# Side-chain replacements in a nanobody against an SRA1/Sec31 domain protein

The target is an SRA1/Sec31 domain-containing protein from the fabid group of plants, and the sequence used may represent just one domain.

Target sequence: MSHQKSVITTLTRLFNETSEALGGARANPGKKREIEDNSRKIGALFAKLNSGDISRNAADKLVQLCQALDNGDFGTALQIQVLLTTSEWDECNFWLATLKRMIKTRQNVRL

The site is almost entirely helical, and the binder directed at it is a 124-residue nanobody.

Starting nanobody: EVQLVESGGGLVQPGGSLRLSCAASGRTISTLDMGWYRQAPGKGRELVAGIDGDTGITGYADSVKGRFTISRDNAKNTLYLQMNSLRPEDTAVYYCAFNELGGFDTSDTPDTYWGQGTLVTVSS

Predicted starting complex, target first:
Amino acid sequence: MSHQKSVITTLTRLFNETSEALGGARANPGKKREIEDNSRKIGALFAKLNSGDISRNAADKLVQLCQALDNGDFGTALQIQVLLTTSEWDECNFWLATLKRMIKTRQNVRL
Amino acid sequence: EVQLVESGGGLVQPGGSLRLSCAASGRTISTLDMGWYRQAPGKGRELVAGIDGDTGITGYADSVKGRFTISRDNAKNTLYLQMNSLRPEDTAVYYCAFNELGGFDTSDTPDTYWGQGTLVTVSS
């Protein structure tokens, strides 16, 4: 299984779970705009992953971040998001804060 | 009403320095993701530097790393951009901005608040 496919799978789950936490189909207008923005930003990341237009360092950190998410370790996922901010910001800044926002929203949801 | 007012632009020789200020009112900036953007004549806006509202961690476009420093003074509700070793390609209108949803987005969306800009000209 490719690392990029694994990242897309995990982040799709994060997006779906975050969207439900924001209200899903019953989201108020502010939360609906947040869901739409999350979709747009994550979609841009997925396009880069599918085309291979992502640096090895950013891809490696995304794999590690997604492994942490898969284990329910949101603290580690946020720490890796900070590393992307400090080391890969120019490449990642378009979607990086959205990733942080989704992780924080998911962290506050008890499953 | 939210207002962002940039100042500190001007004409400077290559190698010179300028410090830009972005005074905010109507909103506390200490927890906001805030950025400096620039738009050169005939070009789109580009993100130059950003500060993460939660952590205070800063990021820079590769073209300005090591030359520019973003900072904020929470007591004055003001964002700064220290620009050193200026080059002719740094010539642009500089804007500060934040987005209500967070993040650093060059798109002109209804959620983004922009200042009116300050002109920086780097010319010998």
């Amino acid at each position: 299984m490719s690392h990029q496919k694994s990242v897309i799978t995990t982040l799709t789950r994060l997006f779906n779970e975050t969207s439900e936490a924001l209200g899903g189909a019953r989201a108020n207008p502010g939360k609906k705009r947040e869901i739409e923005d999350n979709s747009r930003k994550i979609g841009a990341l997925f396009a880069k992953l599918n085309s291979g237009d992502i640096s090895r360092n950013a891809a490696d950190k995304l794999v590690q971040l997604c492994q942490a998410l898969d284990n329910g370790d949101f603290g580690t996922a946020l720490q890796i998001q900070v590393l992307l901010t400090t080391s890969e910001w120019d490449e990642c800044n378009f979607w990086l804060a959205t990733l942080k926002r989704m992780i924080k929203t998911r962290q506050n949801v008890r499953l | 009403e939210v207002q962002l007012v940039e100042s500190g632009g001007g004409l400077v020789q290559p190698g010179g320095s300028l410090r830009l200020s972005c005074a905010a009112s109507g909103r506390t900036i200490s927890t906001l993701d805030m950025g400096w953007y620039r738009q050169a004549p005939g070009k789109g806006r580009e993100l130059v530097a950003g500060i993460d509202g939660d952590t205070g961690i800063t990021g820079y476009a590769d073209s300005v790393k090591g030359r520019f420093t973003i900072s904020r003074d929470n007591a004055k509700n003001t964002l700064y951009l220290q620009m050193n070793s200026l080059r002719p390609e740094d010539t642009a209108v500089y804007y500060c901005a934040f987005n209500e949803l967070g993040g650093f987005d060059t798109s002109d969306t209804p959620d983004t608040y922009w200042g009116q800009g300050t002109l920086v000209t780097v010319s010998s």

Both chains are numbered sequentially, without an antibody numbering scheme. On the target, the site runs from Arg33 to Lys41 and from Gln81 to Lys104. The nanobody meets it mainly through its CDR2 and CDR3 loops, with help from CDR1 and the framework. Each mutant is compared with the template, the best design so far.

All structures and binding effects described here come from computation, not experiment.

## 1. G59Y and G103Y

The nanobody's Gly59, in CDR2, grazes target Trp89, while Gly103, in CDR3, grazes target Ala97. Replacing both with tyrosine is predicted to impair binding severely. The model cannot place the mutant reliably, so there are no new contacts to interpret. One or both positions may lack room for a ring.

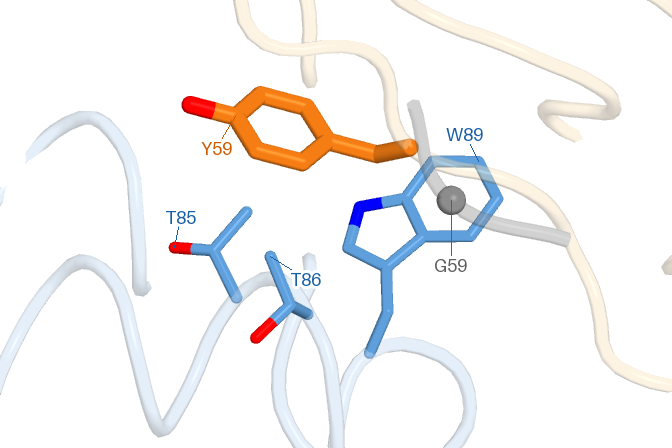
G59Y near target Thr85, Thr86 and Trp89, with the old side chain gray, the new one orange and target residues blue. Each close-up shows one of several predicted models, with close polar atoms joined by dashes; some don't hold up in repeat predictions, and the text doesn't count them.

## 2. T58A and S107N

Thr58, in CDR2, has no consistent contact with the target, and Ser107, in CDR3, only brushes target Arg40. The mutant ranks better and becomes the template, carrying both replacements forward. Ala58 still makes no lasting contact and Asn107 still brushes Arg40, so the contacts do not explain the gain.

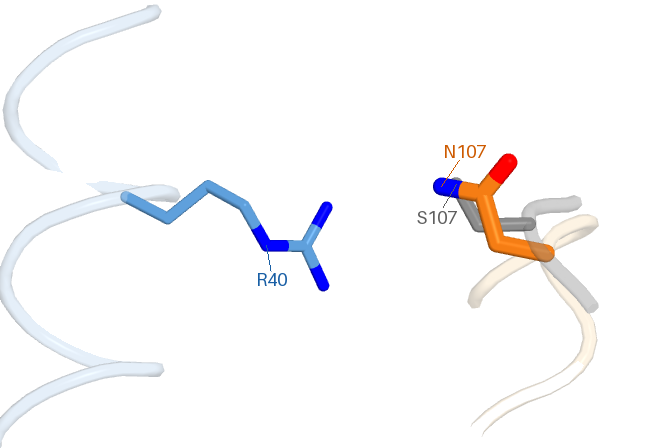
S107N beside target Arg40.

## 3. T55D and N107D

Thr55, in CDR2, does not engage the target, and Asn107 lies at the edge of target Arg40. With aspartate at both positions, the nanobody is more likely to bind, by the model, and this mutant becomes the template.

Asp55 forms a salt bridge with target Lys100, whereas Asp107 has no regular partner. The nanobody's Ile57 now favors target Val82 over Thr86, and its Asp105 gains contact with target Phe94. Pairing an acid with Lys100 is a plausible source of the gain, although the replacements are not tested separately.

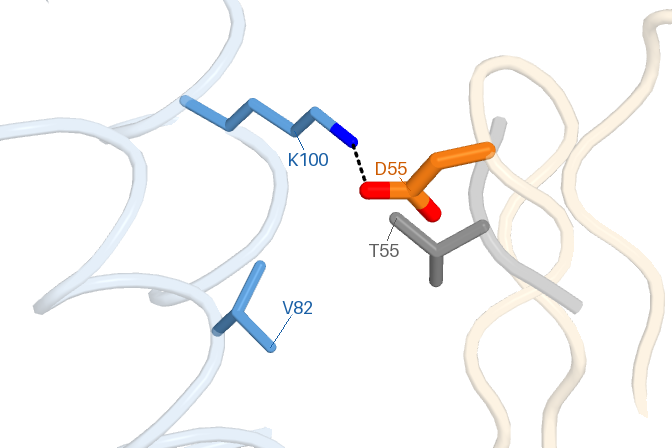
T55D with target Val82 and Lys100.

## 4. D33E and G59M

In this template, Asp33 of CDR1 lightly touches target Ala97, and Gly59 skims target Thr85 and Trp89. The mutant ranks far worse.

Glu33 adds no contact, while Met59 presses against Thr85 and Trp89. Meanwhile the nanobody loses Asp55's salt bridge to target Lys100, Ile57's packing against Val82 and Asp105's packing against Lys41. The methionine may wedge the surfaces apart, though the longer acid could also contribute.

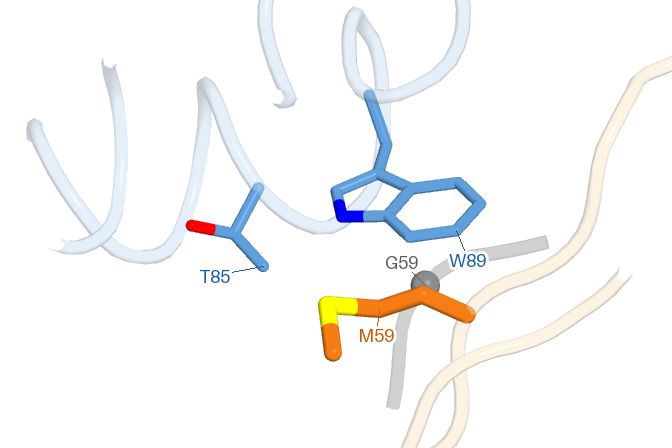
G59M next to target Thr85 and Trp89.

## 5. A58S and G103D

The nanobody's Ala58 now makes glancing contact with target Thr85 and Thr86, as Gly103 does with Ala97. Together, the replacements are predicted to impair binding.

Ser58 behaves much like alanine. Asp103 forms salt bridges with target Lys41 and Arg101, but also approaches the negatively charged Asp37, and the nanobody's Asp54 loses its bridge to Lys100. Repulsion and the lost pairing may outweigh the new attractions.

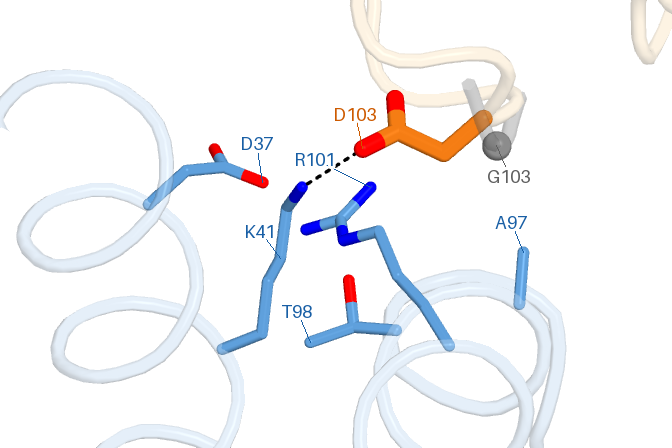
G103D among target Asp37, Lys41, Ala97, Thr98 and Arg101.

## 6. L101E

Leu101, in CDR3, rests against target Glu34 and Asp37 and makes a backbone hydrogen bond to target Arg101. Glutamate here leaves the nanobody less likely to bind, by the model.

Glu101 keeps the hydrogen bond, lies against target Arg33 and Asp37, and forms a salt bridge with Arg33. However, the nanobody's Asp111 loses its own bridge to that arginine. The replacement seems merely to swap Arg33's partner while bringing negative charge toward an acidic patch.

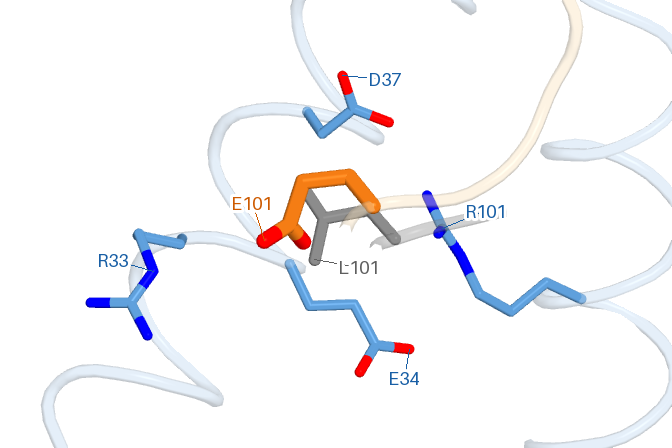
L101E with target Arg33, Glu34, Asp37 and Arg101.

## 7. A58H

Ala58 of the nanobody just reaches target Thr85 and Thr86. The histidine mutant ranks worse. His58 retains only a faint contact with Thr85, so its ring gains nothing at the interface, but the contacts give no clear reason for the decline.

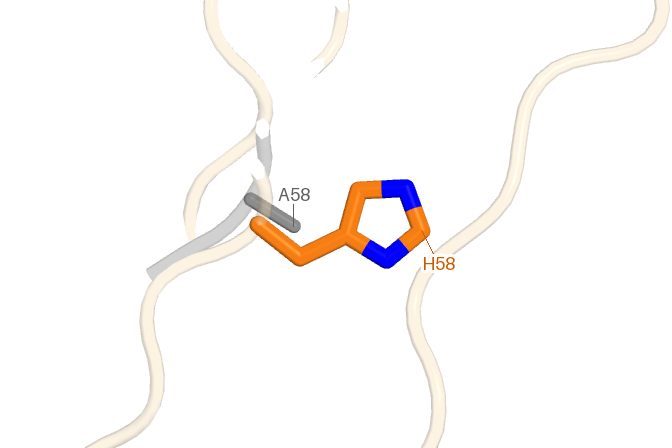
A58H, with no target residue near enough to be drawn.

## 8. F104L and D105N

In CDR3, Phe104 lies against target Trp89. Its neighbor Asp105 forms salt bridges with target Arg40 and Lys41 and packs against Lys41 and Phe94, although it sits near Asp37. The model finds this mutant much less likely to bind.

Leu104 still meets Trp89, but Asn105 only grazes Lys41 and Phe94, and the nanobody's Asp54 loses its bridge to target Lys100. Asparagine resembles aspartate in shape but lacks its charge, which probably matters here. Losing the aromatic ring at 104 may add to the cost.

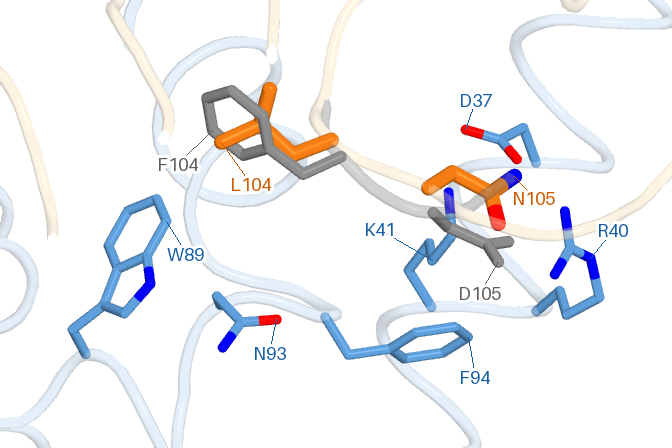
F104L and D105N with target Asp37, Arg40, Lys41, Trp89, Asn93 and Phe94.

## 9. D105W

Here only the nanobody's Asp105, the partner of target Arg40 and Lys41, is replaced. A large loss of binding is predicted. Trp105 spreads across target Asp37, Arg40 and Lys41 but cannot form salt bridges. Broad packing appears to be a poor substitute for a compact acid beside these basic residues.

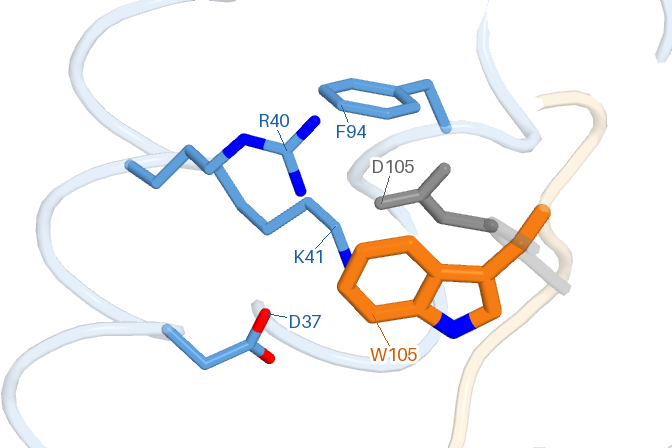
D105W with target Asp37, Arg40, Lys41 and Phe94.

## 10. A58L and G59Y

These adjacent CDR2 residues touch the target only lightly, Ala58 at Thr85 and Thr86, and Gly59 at Thr85 and Trp89. Enlarging both gives a mutant that ranks far worse.

Leu58 finds no stable contact, Tyr59 leans on Thr85 and Trp89, and the nanobody's Asp107 gains a salt bridge to target Arg40. These added contacts do not account for the drop. As with Met59, bulk may disturb a close approach that glycine permits, but position 59 is never changed alone.

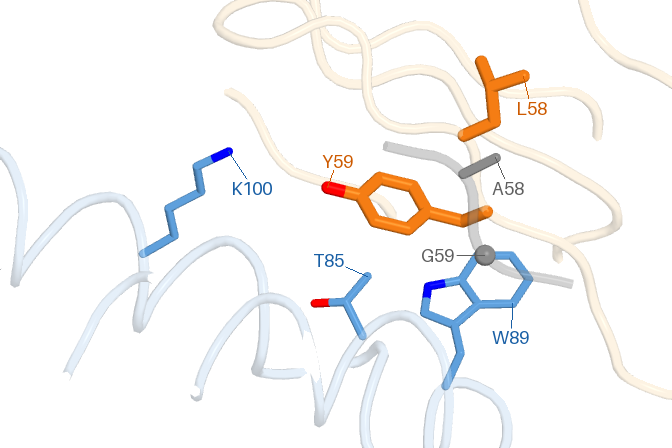
G59Y and A58L with target Thr85, Trp89 and Lys100.

## 11. I57N

Ile57, in CDR2, makes a hydrophobic contact with target Val82. Asparagine in its place is predicted to impair binding. Asn57 scarcely reaches Val82, and the nanobody's Asp105 no longer packs against target Lys41 or Phe94. A polar amide probably suits the valine surface less well than a branched hydrocarbon does.

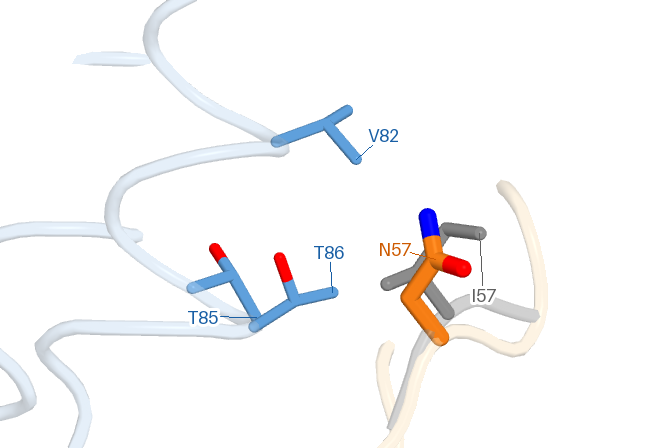
I57N with target Val82, Thr85 and Thr86.

## 12. D33F and D105N

The nanobody's Asp33 grazes target Ala97, while its Asp105 pairs with target Arg40 and Lys41. By the model, the mutant is less likely to bind.

Phe33 settles against Ala97, but Asn105 keeps only marginal contact with Arg40, Lys41 and Phe94. The nanobody's Asp54 again loses its bridge to target Lys100. The result fits a need for negative charge at 105 and leaves the effect of Phe33 itself unresolved.

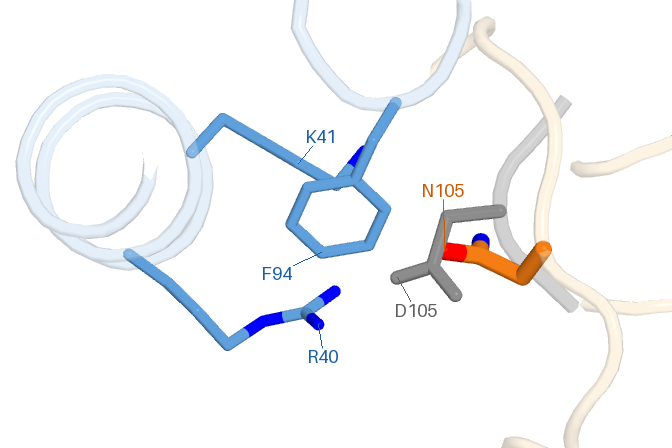
D105N with target Arg40, Lys41 and Phe94.

## 13. D52F

Asp52, in CDR2, lies against target Lys100 and forms a salt bridge with it. Phenylalanine is predicted to improve binding, and the mutant becomes the template.

Phe52 gives up the bridge but nestles against target Thr85, Leu96, Ala97 and Lys100. These residues offer a largely nonpolar surface, including the hydrocarbon stem of the lysine. The charge at 52 is probably dispensable because the nanobody's Asp54 and Asp55 also pair with Lys100.

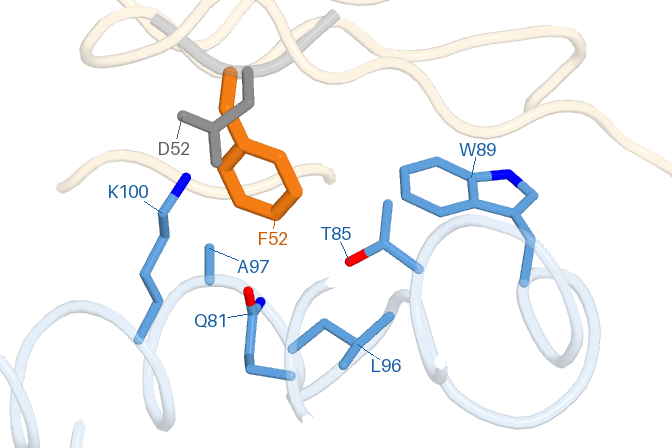
D52F among target Gln81, Thr85, Trp89, Leu96, Ala97 and Lys100.

## 14. D55E and L101T

The nanobody's Asp55 pairs with target Lys100. Its Leu101 covers target Arg33, Glu34 and Asp37, with a backbone hydrogen bond to target Arg101. This mutant ranks worse than the template.

Glu55 keeps the charge but hardly meets Lys100, and the nanobody's Asp54 stops packing against that lysine. Thr101 preserves the hydrogen bond but packs only against Asp37. Side-chain length may matter at both positions, with glutamate too long and threonine too short.

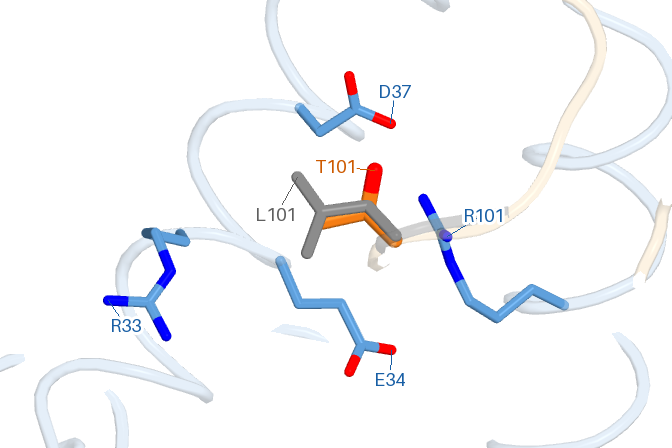
L101T with target Arg33, Glu34, Asp37 and Arg101.

## 15. G50W and D54P

In CDR2, Gly50 brushes target Trp89, while Asp54 rests on target Lys100 and forms salt bridges with Lys100 and Lys104. The pair of replacements is predicted to impair binding greatly, and no dependable binding geometry emerges. Tryptophan may crowd Trp89, while proline removes a charge and restricts the backbone. Either could be responsible.

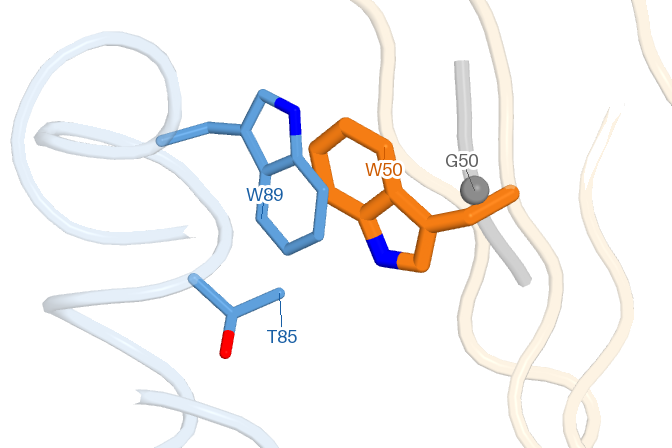
G50W near target Thr85 and Trp89.

## 16. G102D and F104S

In CDR3, Gly102 lightly contacts target Arg101, and Phe104 sits against target Trp89. The resulting nanobody is far less likely to bind, by the model.

Both new residues merely graze target Gly30, suggesting a shifted pose. The nanobody also loses Asp54's packing against target Lys100, Leu101's hydrogen bond to target Arg101 and Asp105's bridge to Arg40. Removing the aromatic contact, replacing a flexible glycine, or both, may dislodge the loop.

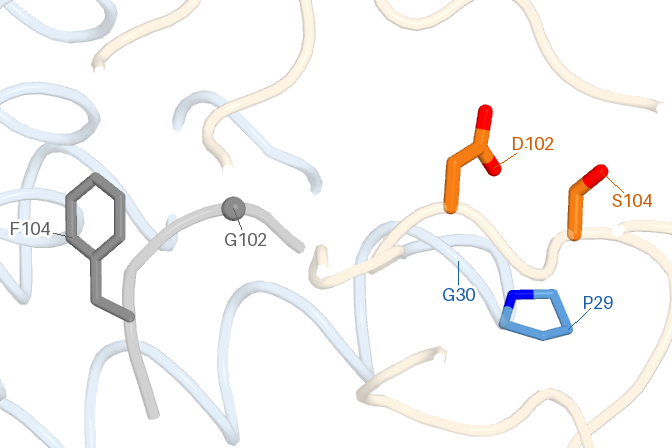
F104S and G102D near target Pro29 and Gly30, with the old nanobody superimposed on the new pose.

## What the predictions favor

The best design is mutant 13, which carries D52F, T55D, T58A and S107D relative to the starting nanobody. It ranks far better than the start, and its interface is modelled with confidence.

Final nanobody: EVQLVESGGGLVQPGGSLRLSCAASGRTISTLDMGWYRQAPGKGRELVAGIFGDDGIAGYADSVKGRFTISRDNAKNTLYLQMNSLRPEDTAVYYCAFNELGGFDTDDTPDTYWGQGTLVTVSS

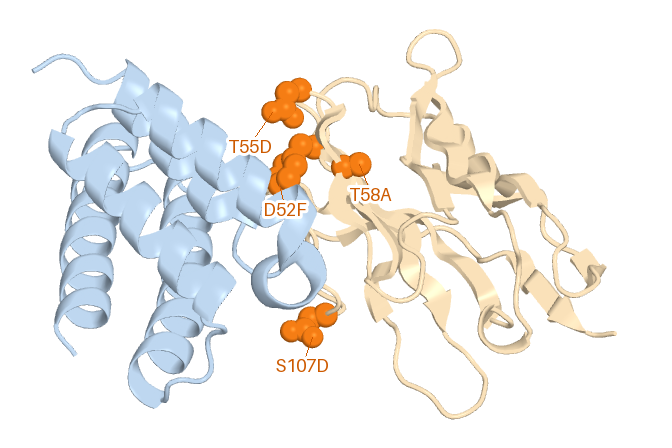
The final complex, with the target pale blue, the nanobody pale orange and side chains that differ from the start as orange spheres.

The predictions favor short acidic side chains opposite the target's basic residues. In the final design, Asp54 pairs with target Lys100 and Lys104, Asp55 with Lys100, and Asp105 with Arg40.

Between these charges, they favor hydrophobic packing. The nanobody's Phe52 covers target Thr85, Leu96, Ala97 and Lys100, Ile57 meets Val82 and Thr85, and Phe104 meets Trp89. Its Leu101 spans target Arg33, Glu34 and Asp37 while keeping a backbone hydrogen bond to target Arg101. The framework adds untested contacts, from Leu47 to target Trp89 and Asn93, Asp62 to Asp90, and Lys65 to the backbone of Thr86.

The predictions disfavor removing the charge at nanobody position 105, placing polar residues at 57 or 101, and adding acids near target Asp37. They also favor keeping Ala58 small and retaining the glycines at 50, 59, 102 and 103, although the evidence for those glycines comes only from paired replacements.